# A nanobody against the helical face of bacteriohemerythrin

A lone glycine sits in the middle of this site, leaving a low spot in a helical surface of glutamates and hydrophobic side chains. The target is bacteriohemerythrin from Candidatus Magnetobacterium casensis, possibly a single domain of it, and the binder is a nanobody. Every structure and binding outcome here comes from a model, and none has been measured.

Target sequence: MVDIKWTDDLSVGVTSIDDQHKELIATINNLLKAIESKDAKDGVQKVVDFLRQYVETHFAMEETLMTRIKYPDDKFLEHEAQHTLFWEGFNELVEVFKKDHSSPAMINTIERALVQWFVDHICKTDKAIGVFLKRR

Starting nanobody: EVQLVESGGGLVQAGGSLGLSCSASGLIFSYYQMGWYRQAPGKQREFVARIIFNNIPLYADTVKGRFTISRDNAKNTVYLQMNSLKPEDTAVYYCSSRRTKDLEYWGQGTLVTVSS

In silico complex, binder last:
């Protein structure tokens, strides 16, 4: 069973973003638990819908912040591209899970993909916003 | 101009293996989902494989366990290793590069023929 644990290494140096990341981590962990459960796929769908809304709000806040602080255009576009890739990939992952949610190998693949993507995005792309703000 | 160029197609006997590659230019490769589709004569183009999140492969049920997709972002290249080939795998194989539903590019295709 894989959980994302909050550690100070995940902090991007912006309190409002860090708080949202903590809530998003909790939501992702709830999804991982639901995926591992043998319960009805309706429960998984409800957690997926909640996570989708949370991620949408979080990405929109980051994009609004980047606009407000005049983040460099090339870095803004790279950040948006990662958000777009997540949406497209996440939607496909959900469809795959609906078809084959009982496979241990598929469950492990989904868990590793979400955990790895989110940690990488926080540690690299979101942290760059905090670095930019400190050097302003 | 965006260009996707497939290579590696050819004739192979059933049970054999064949590796395809697709080189991309004119785009920032890491921004795009890369995938493979195929179209047999007289049939609609169908999904074969795609990489999501830049590292997670998804496969059509008909190719799971036999095909492996991978990508090398340093070389701007996506690969499709096809093992245990069947006559039903005969098709033109197309590389796709997709950022959103509305922003997708296609290669010219490479023909794979699997003889019995």
């Amino acid at each position: 069973m894989v959980d994302i644990k909050w550690t100070d290494d995940l902090s991007v140096g912006v309190t409002s973003i860090d708080d949202q990341h903590k809530e998003l981590i909790a939501t992702i962990n709830n999804l991982l638990k639901a995926i591992e459960s043998k319960d009805a796929k309706d429960g998984v769908q409800k957690v997926v819908d909640f996570l989708r809304q949370y991620v949408e709000t979080h990405f929109a806040m980051e994009e609004t912040l980047m606009t407000r602080i005049k983040y460099p255009d090339d870095k803004f576009l790279e950040h948006e591209a990662q958000h777009t890739l997540f949406w497209e990939g996440f939607n496909e992952l959900v469809e795959v899970f609906k078809k084959d949610h009982s496979s241990p190998a598929m469950i492990n693949t989904i868990e590793r993909a979400l955990v790895q993507w989110f940690v990488d995005h926080i540690c690299k792309t979101d942290k760059a916003i905090g670095v930019f703000l400190k050097r302003r | 101009e965006v260009q996707l160029v497939e290579s590696g197609g050819g004739l192979v006997q059933a049970g054999g293996s064949l590796g395809l590659s697709c080189s991309a230019s004119g785009l920032i490769f890491s921004y795009y989902q890369m995938g493979w589709y195929r179209q047999a004569p007289g049939k609609q183009r169908e999904f074969v494989a795609r990489i999501i999140f830049n590292n997670i492969p998804l496969y059509a049920d008909t190719v799971k366990g036999r095909f492996t997709i991978s990508r090398d972002n340093a070389k701007n290249t996506v690969y499709l290793q096809m093992n245990s080939l069947k006559p039903e795998d005969t098709a033109v194989y197309y590389c796709s590069s997709r950022r959103t539903k509305d922003l997708e590019y296609w290669g010219q295709g490479t023909l794979v023929t699997v003889s019995s």

Numbering runs sequentially along each chain and follows no antibody scheme. Mutations are always in the binder, and each design is built on and compared with the incumbent, the best design so far.

At the start, the binder's CDR2 covers the target's glycine, G89. Binder F53 lies against it and target F86, F90, L93, A113, L114 and W117, with binder I52, I56 and L58 nearby. Binder R50 forms a salt bridge with target E92. In CDR1, Y31 rests on target E78 and A81, and in CDR3, R98 pairs with target E88.

## F53N/L58R

Predicted binding is much weaker with F53N/L58R. The model cannot place this binder reliably, so its new contacts are unknown. Asparagine probably cannot replace the ring in the target's hydrophobic patch, while arginine puts a charge where leucine met target E92 and V96.

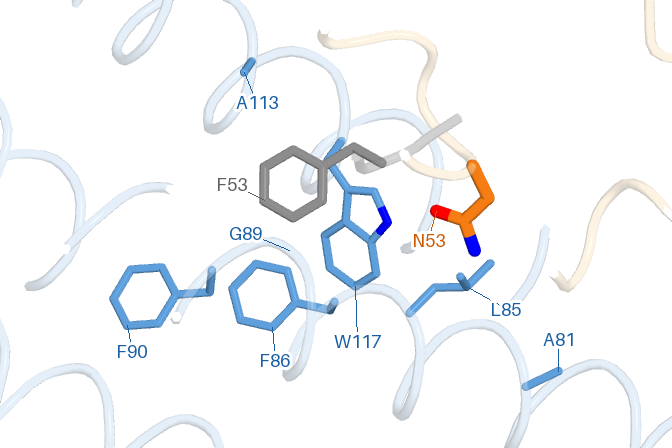
F53N laid onto the earlier pose near target F86, G89, F90 and W117, with the old side chain gray, the new one orange and target residues blue. Here and below, any dashes link polar atoms that lie close in one sampled model; some don't hold up in repeat predictions, and the text doesn't count them.

## Y32S/L58I

The calculation disfavors Y32S/L58I and yields no trustworthy pose. Binder Y32 only grazed target L85, though its ring may support CDR1. Isoleucine keeps position 58 hydrophobic but changes its branching, and the old contacts do not say which mutation matters.

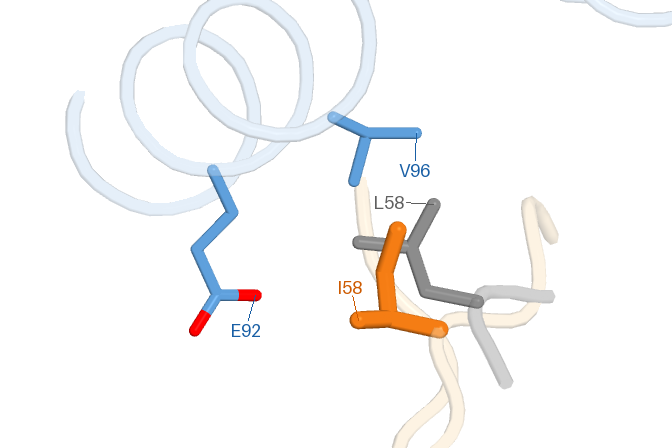
L58I beside target E92 and V96.

## F53L/L58E

F53L/L58E underperforms badly in silico, with the docking left uncertain. Leucine is hydrophobic but lacks the broad, flat face that F53 offers the target's aromatics. Glutamate at 58 may also be repelled by target E92.

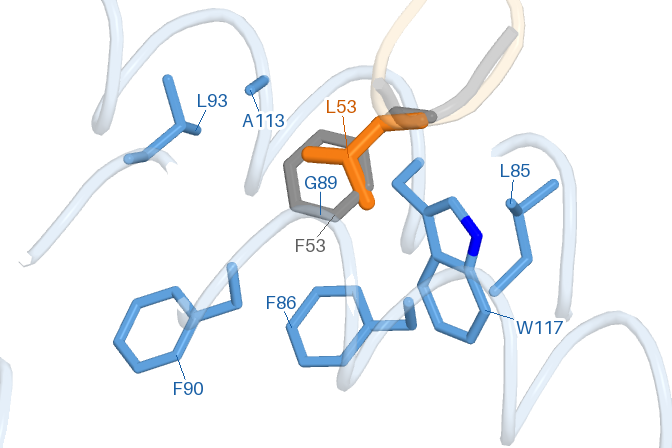
F53L among target F86, G89, F90, L93 and W117.

## Y31V/R50E

With Y31V/R50E, predicted binding is far weaker and no dependable pose emerges. Valine shortens the side chain that reached target E78 and A81. R50E replaces the salt-bridge partner of target E92 with a like charge, a plausible penalty on this acidic helix.

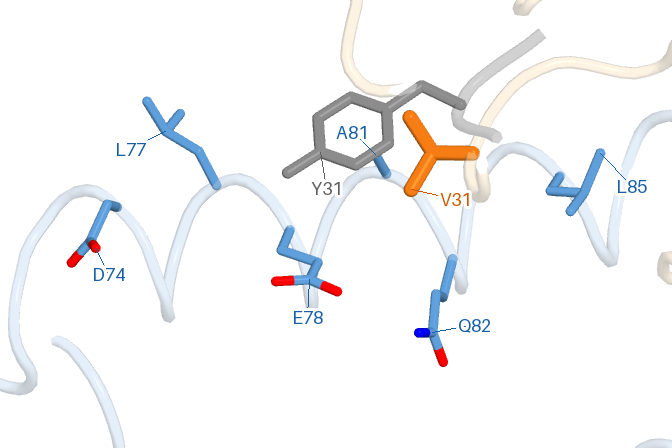
Y31V near target L77, E78 and A81.

## Y31W/F53E

Y31W/F53E is strongly disfavored by the calculation, and its placement is unresolved. Tryptophan adds bulk beside target E78 and A81. The likelier problem is a carboxylate in the hydrophobic patch that F53 occupied, although the two effects are not separated.

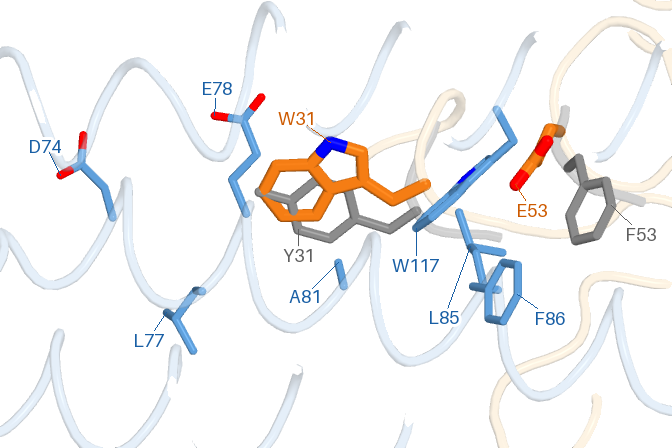
Y31W and F53E laid onto the earlier pose, near target E78, A81, F86 and W117.

## N54P/R98Y

N54P/R98Y underperforms in silico and has no convincing pose. Binder N54 made only glancing contact with target L85, but proline could distort the turn next to F53. Tyrosine at 98 cannot keep the salt bridge to target E88.

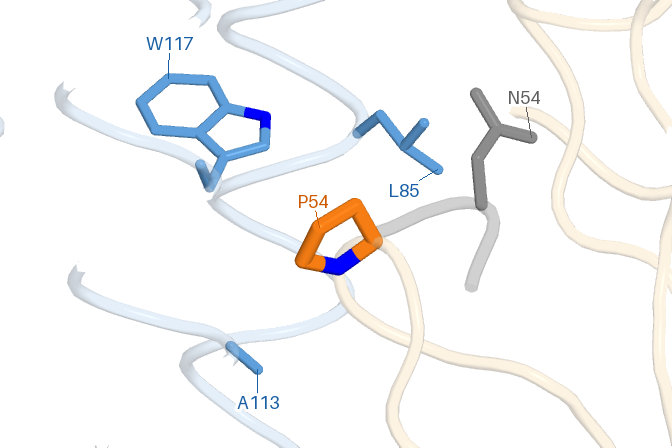
N54P near target L85, A113 and W117.

## S30R/R99Y

Predicted binding is stronger with S30R/R99Y, which becomes the incumbent. Both original residues only skimmed the target. R30 now forms a salt bridge with target E78, and Y99 lays its ring on target A81 and T84, whose small side chains leave room for it.

Binder Y31 gains a hydrogen bond to E78, while binder Q33 contacts target E88 and hydrogen-bonds to the G89 backbone. Together these gains seem to outweigh the loss of the salt bridge from binder R98 to E88.

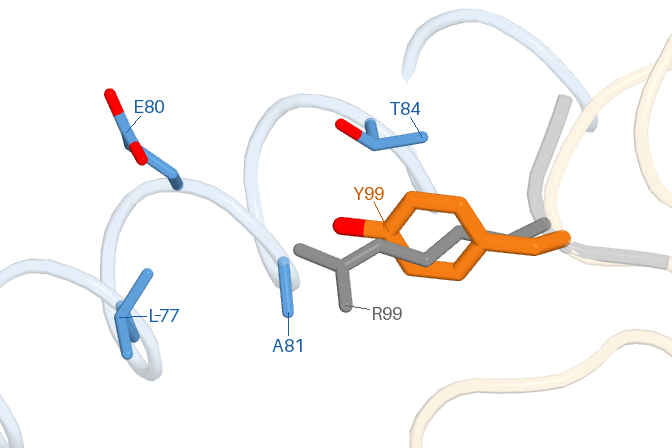
R99Y beside target L77, E80, A81 and T84.

## R50P/T100N

The calculation favors R50P/T100N, and both mutations carry forward. Proline gives up the salt bridge to target E92 but still rests against that residue, and binder Q33 now hydrogen-bonds to it. N100, like the threonine before it, only brushes target T84 and E88.

Binder L58 picks up target L93, and binder R98 settles against E88. The gain may come from these neighboring adjustments, since the mutated residues' own contacts hardly explain it.

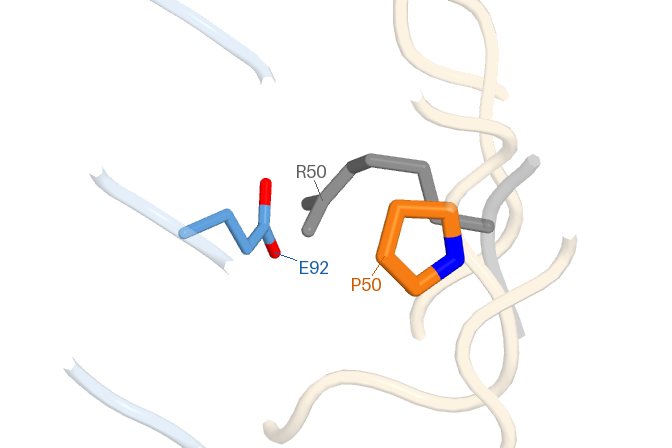
R50P next to target E92.

## P50R/L58Q

P50R/L58Q is disfavored by the calculation. Arginine restores the salt bridge to target E92, but glutamine loosens the hold that L58 had on E92 and L93. Binder Q33 also loses its contact with target E88 and its hydrogen bonds to G89 and E92. Position 58 may need a nonpolar side chain, and R50 may compete with Q33 for E92.

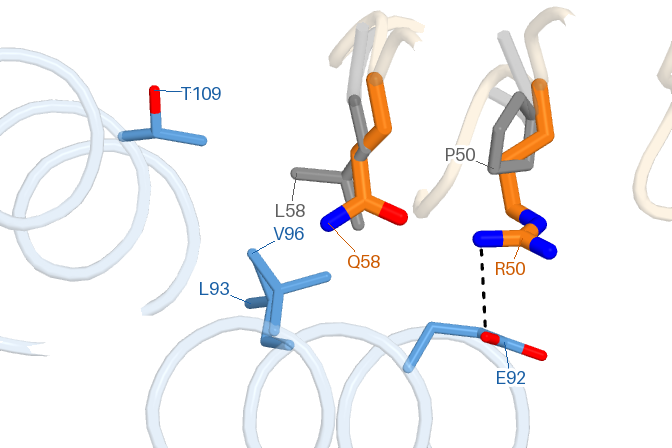
P50R and L58Q near target E92, L93 and V96.

## R30P/Q33A

Predicted binding weakens with R30P/Q33A. Proline drops the salt bridge to target E78, and alanine is too short and nonpolar to replace glutamine's contacts with target E88, G89 and E92. Binder Y31 loses its hydrogen bond to E78, and binder F53 slips off target F90. A new contact between framework F47 and target V96 apparently does not compensate.

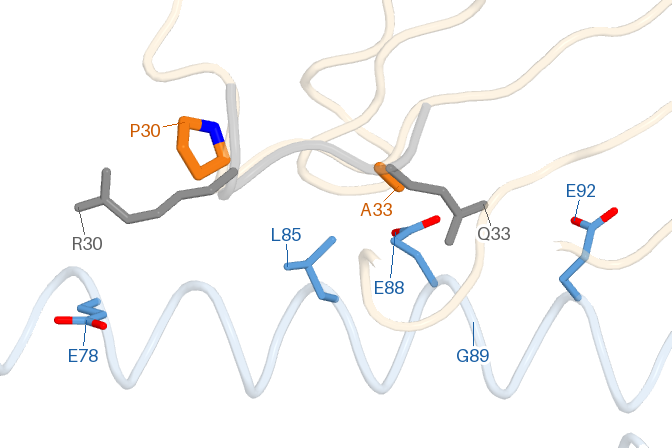
R30P and Q33A with target E78, L85, E88, G89 and E92.

## Q33L/P50R

Q33L/P50R outperforms the incumbent in silico and replaces it. Leucine trades glutamine's hydrogen bonds for a nonpolar fit against target L85, E88 and G89, while R50 bridges to target E92 again. Binder L58 regains target V96 and N100 closes on E88, although binder I52 leaves target L93 and R98 lies less closely against E88.

The same P50R accompanied a predicted loss when paired with L58Q. Arginine may suit position 50 better when L58 is intact and residue 33 no longer needs E92.

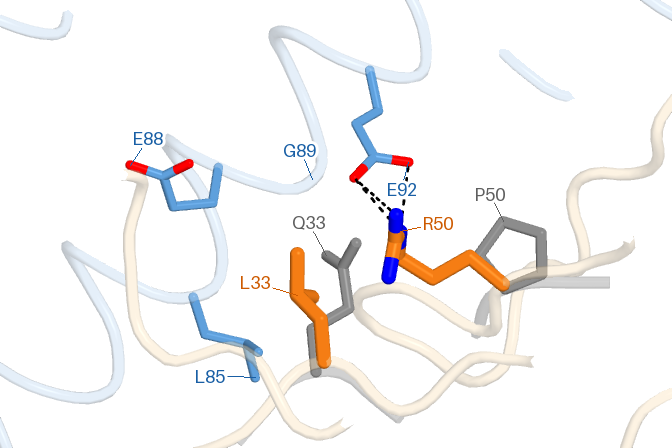
Q33L and P50R against target L85, E88, G89 and E92.

## R30S/F53E

R30S/F53E falls far behind in silico, and the model settles on no reliable pose. Serine cannot make the salt bridge to target E78, and glutamate again replaces the ring at target F86, F90 and W117. Both designs carrying F53E fare poorly, consistent with a patch that resists charge.

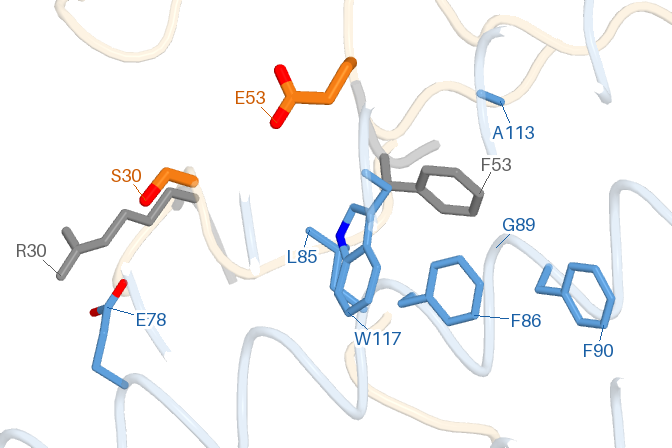
R30S and F53E laid onto the earlier pose, near target E78, F86, F90 and W117.

## R30S/N100T

Reverting to the starting residues with R30S/N100T makes predicted binding much weaker. The salt bridge to target E78 goes, along with binder Y31's hydrogen bond, and threonine draws back from target E88. Binder L33 loses target G89, while F53 exchanges target W117 for L114. These peripheral positions may help seat the center of the interface.

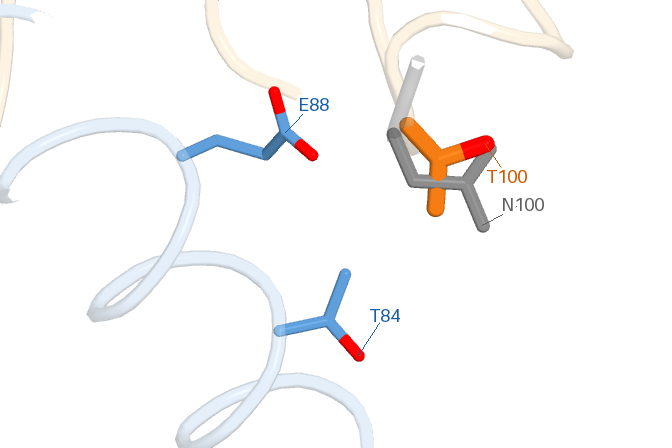
N100T beside target T84 and E88.

## L33P/N100T

The calculation strongly disfavors L33P/N100T and leaves the pose in doubt. Proline removes the leucine that covered target L85, E88 and G89, and may strain the binder's backbone. Threonine again replaces the asparagine that met target E88.

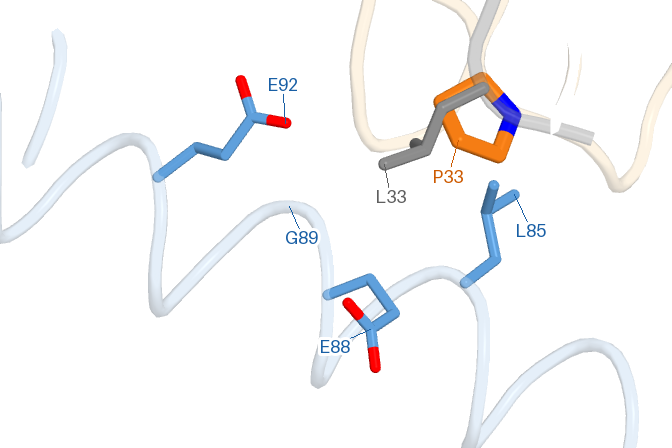
L33P laid onto the earlier pose, near target L85, E88, G89 and E92.

## R30Y/Y99N

Predicted binding is far weaker for R30Y/Y99N, which cannot be docked with confidence. Tyrosine at 30 has no charge to offer target E78, and asparagine at 99 has no ring to cover target A81 and T84. This end of the interface probably loses its grip.

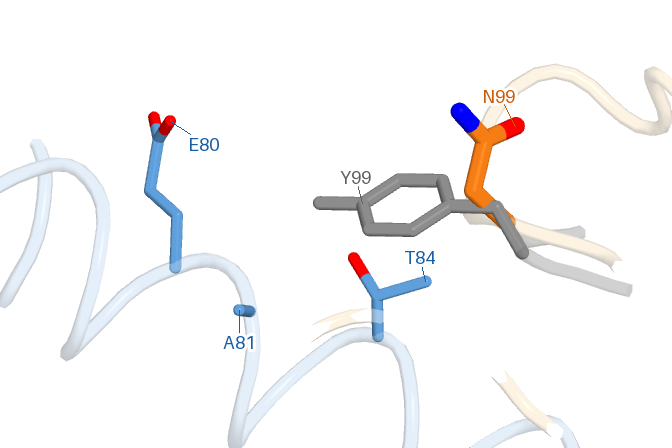
Y99N near target E80, A81 and T84.

## I56V/L58I

I56V/L58I leaves predicted binding essentially unchanged, so the incumbent stays. The shorter valine eases away from target A113, and I58 keeps target E92 and V96 but not L93. In apparent compensation, binder F53 reaches target L114 and binder N54 hydrogen-bonds to the A113 backbone. This tolerance hints that Y32S was the costlier part of Y32S/L58I, though the background differs.

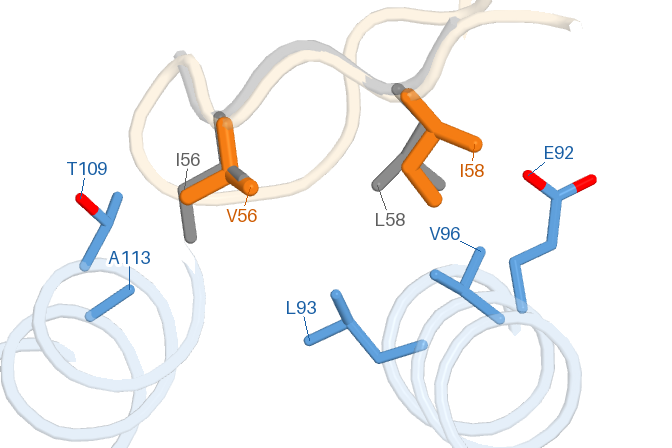
I56V and L58I near target E92, L93, V96 and A113.

## L33F/Y99I

L33F/Y99I underperforms by a wide margin in silico. Phenylalanine meets the same target residues as leucine, L85, E88 and G89, so the contacts reveal no cost there, though crowding is possible. The visible loss is at 99, where isoleucine leaves target A81 and only grazes T84 and E88.

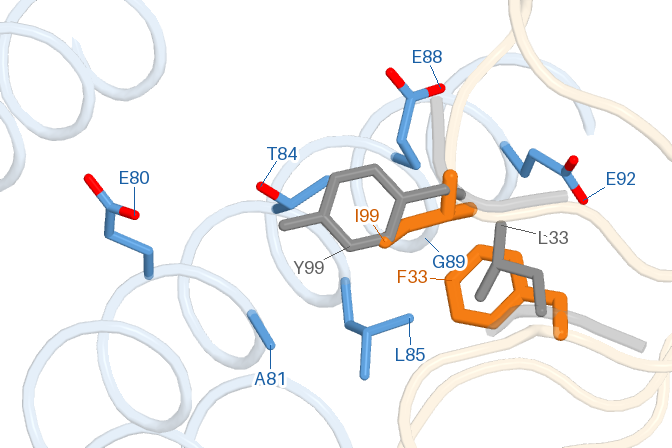
L33F and Y99I with target A81, T84, L85, E88 and G89.

## L33K/R50Y

L33K/R50Y is heavily disfavored by the calculation. Lysine forms salt bridges with target E88 and E92 but gives up the cover over L85 and G89. Tyrosine at 50 touches E92 without pairing with its charge. Binder R98 moves against E88 and loses its own bridge to E92, while binder N100 loses E88. The new ion pairs seem a poor exchange for leucine's fit and the existing network.

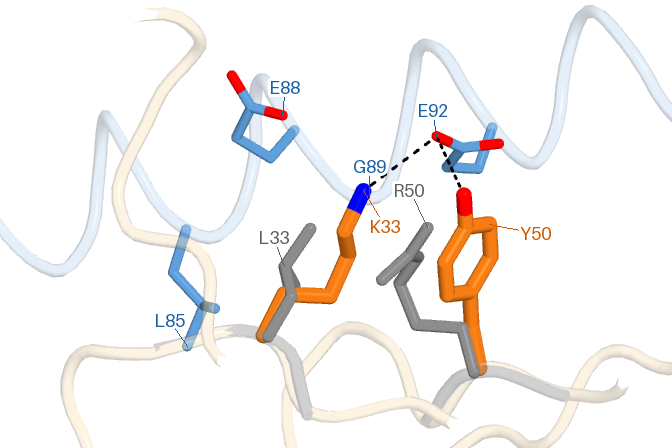
L33K and R50Y facing target L85, E88, G89 and E92.

## What the target wants

The best design is the one produced by Q33L/P50R, which differs from the start by S30R/Q33L/R99Y/T100N. Its predicted binding is much stronger than the starting nanobody's, and its interface is modelled with confidence.

Final sequence: EVQLVESGGGLVQAGGSLGLSCSASGLIFRYYLMGWYRQAPGKQREFVARIIFNNIPLYADTVKGRFTISRDNAKNTVYLQMNSLKPEDTAVYYCSSRYNKDLEYWGQGTLVTVSS

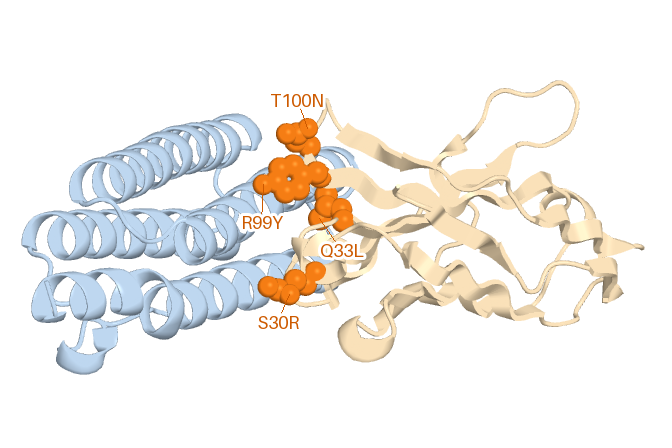
The whole final complex, with the target pale blue, the binder pale orange and the side chains that differ from the start as orange spheres.

Mutations came in pairs, so preferences at single positions remain inferences. At the center, the predictions favor nonpolar side chains: phenylalanine at binder 53 against target F86, G89, F90, A113 and W117, and leucine at 33 over target L85, E88 and G89. Binder I52, I56 and L58 complete this surface, with some latitude for similar aliphatic residues at 56 and 58.

Around it, they favor arginines facing the target's glutamates: binder R30 at E78, R98 at E88 and E92, and R50 at E92, although proline at 50 also serves alongside binder Q33. Tyrosines at binder 31 and 99 cover the stretch around target A81, and N100 sits against target E88.

The predictions argue against replacing F53, stripping the ring from 99, removing R30, or putting acidic residues opposite target E92. Polar residues at 58, and proline, alanine or lysine at 33, appear only in disfavored designs. Even on this acidic face, added positive charge appears to help only where it leaves the hydrophobic fit intact.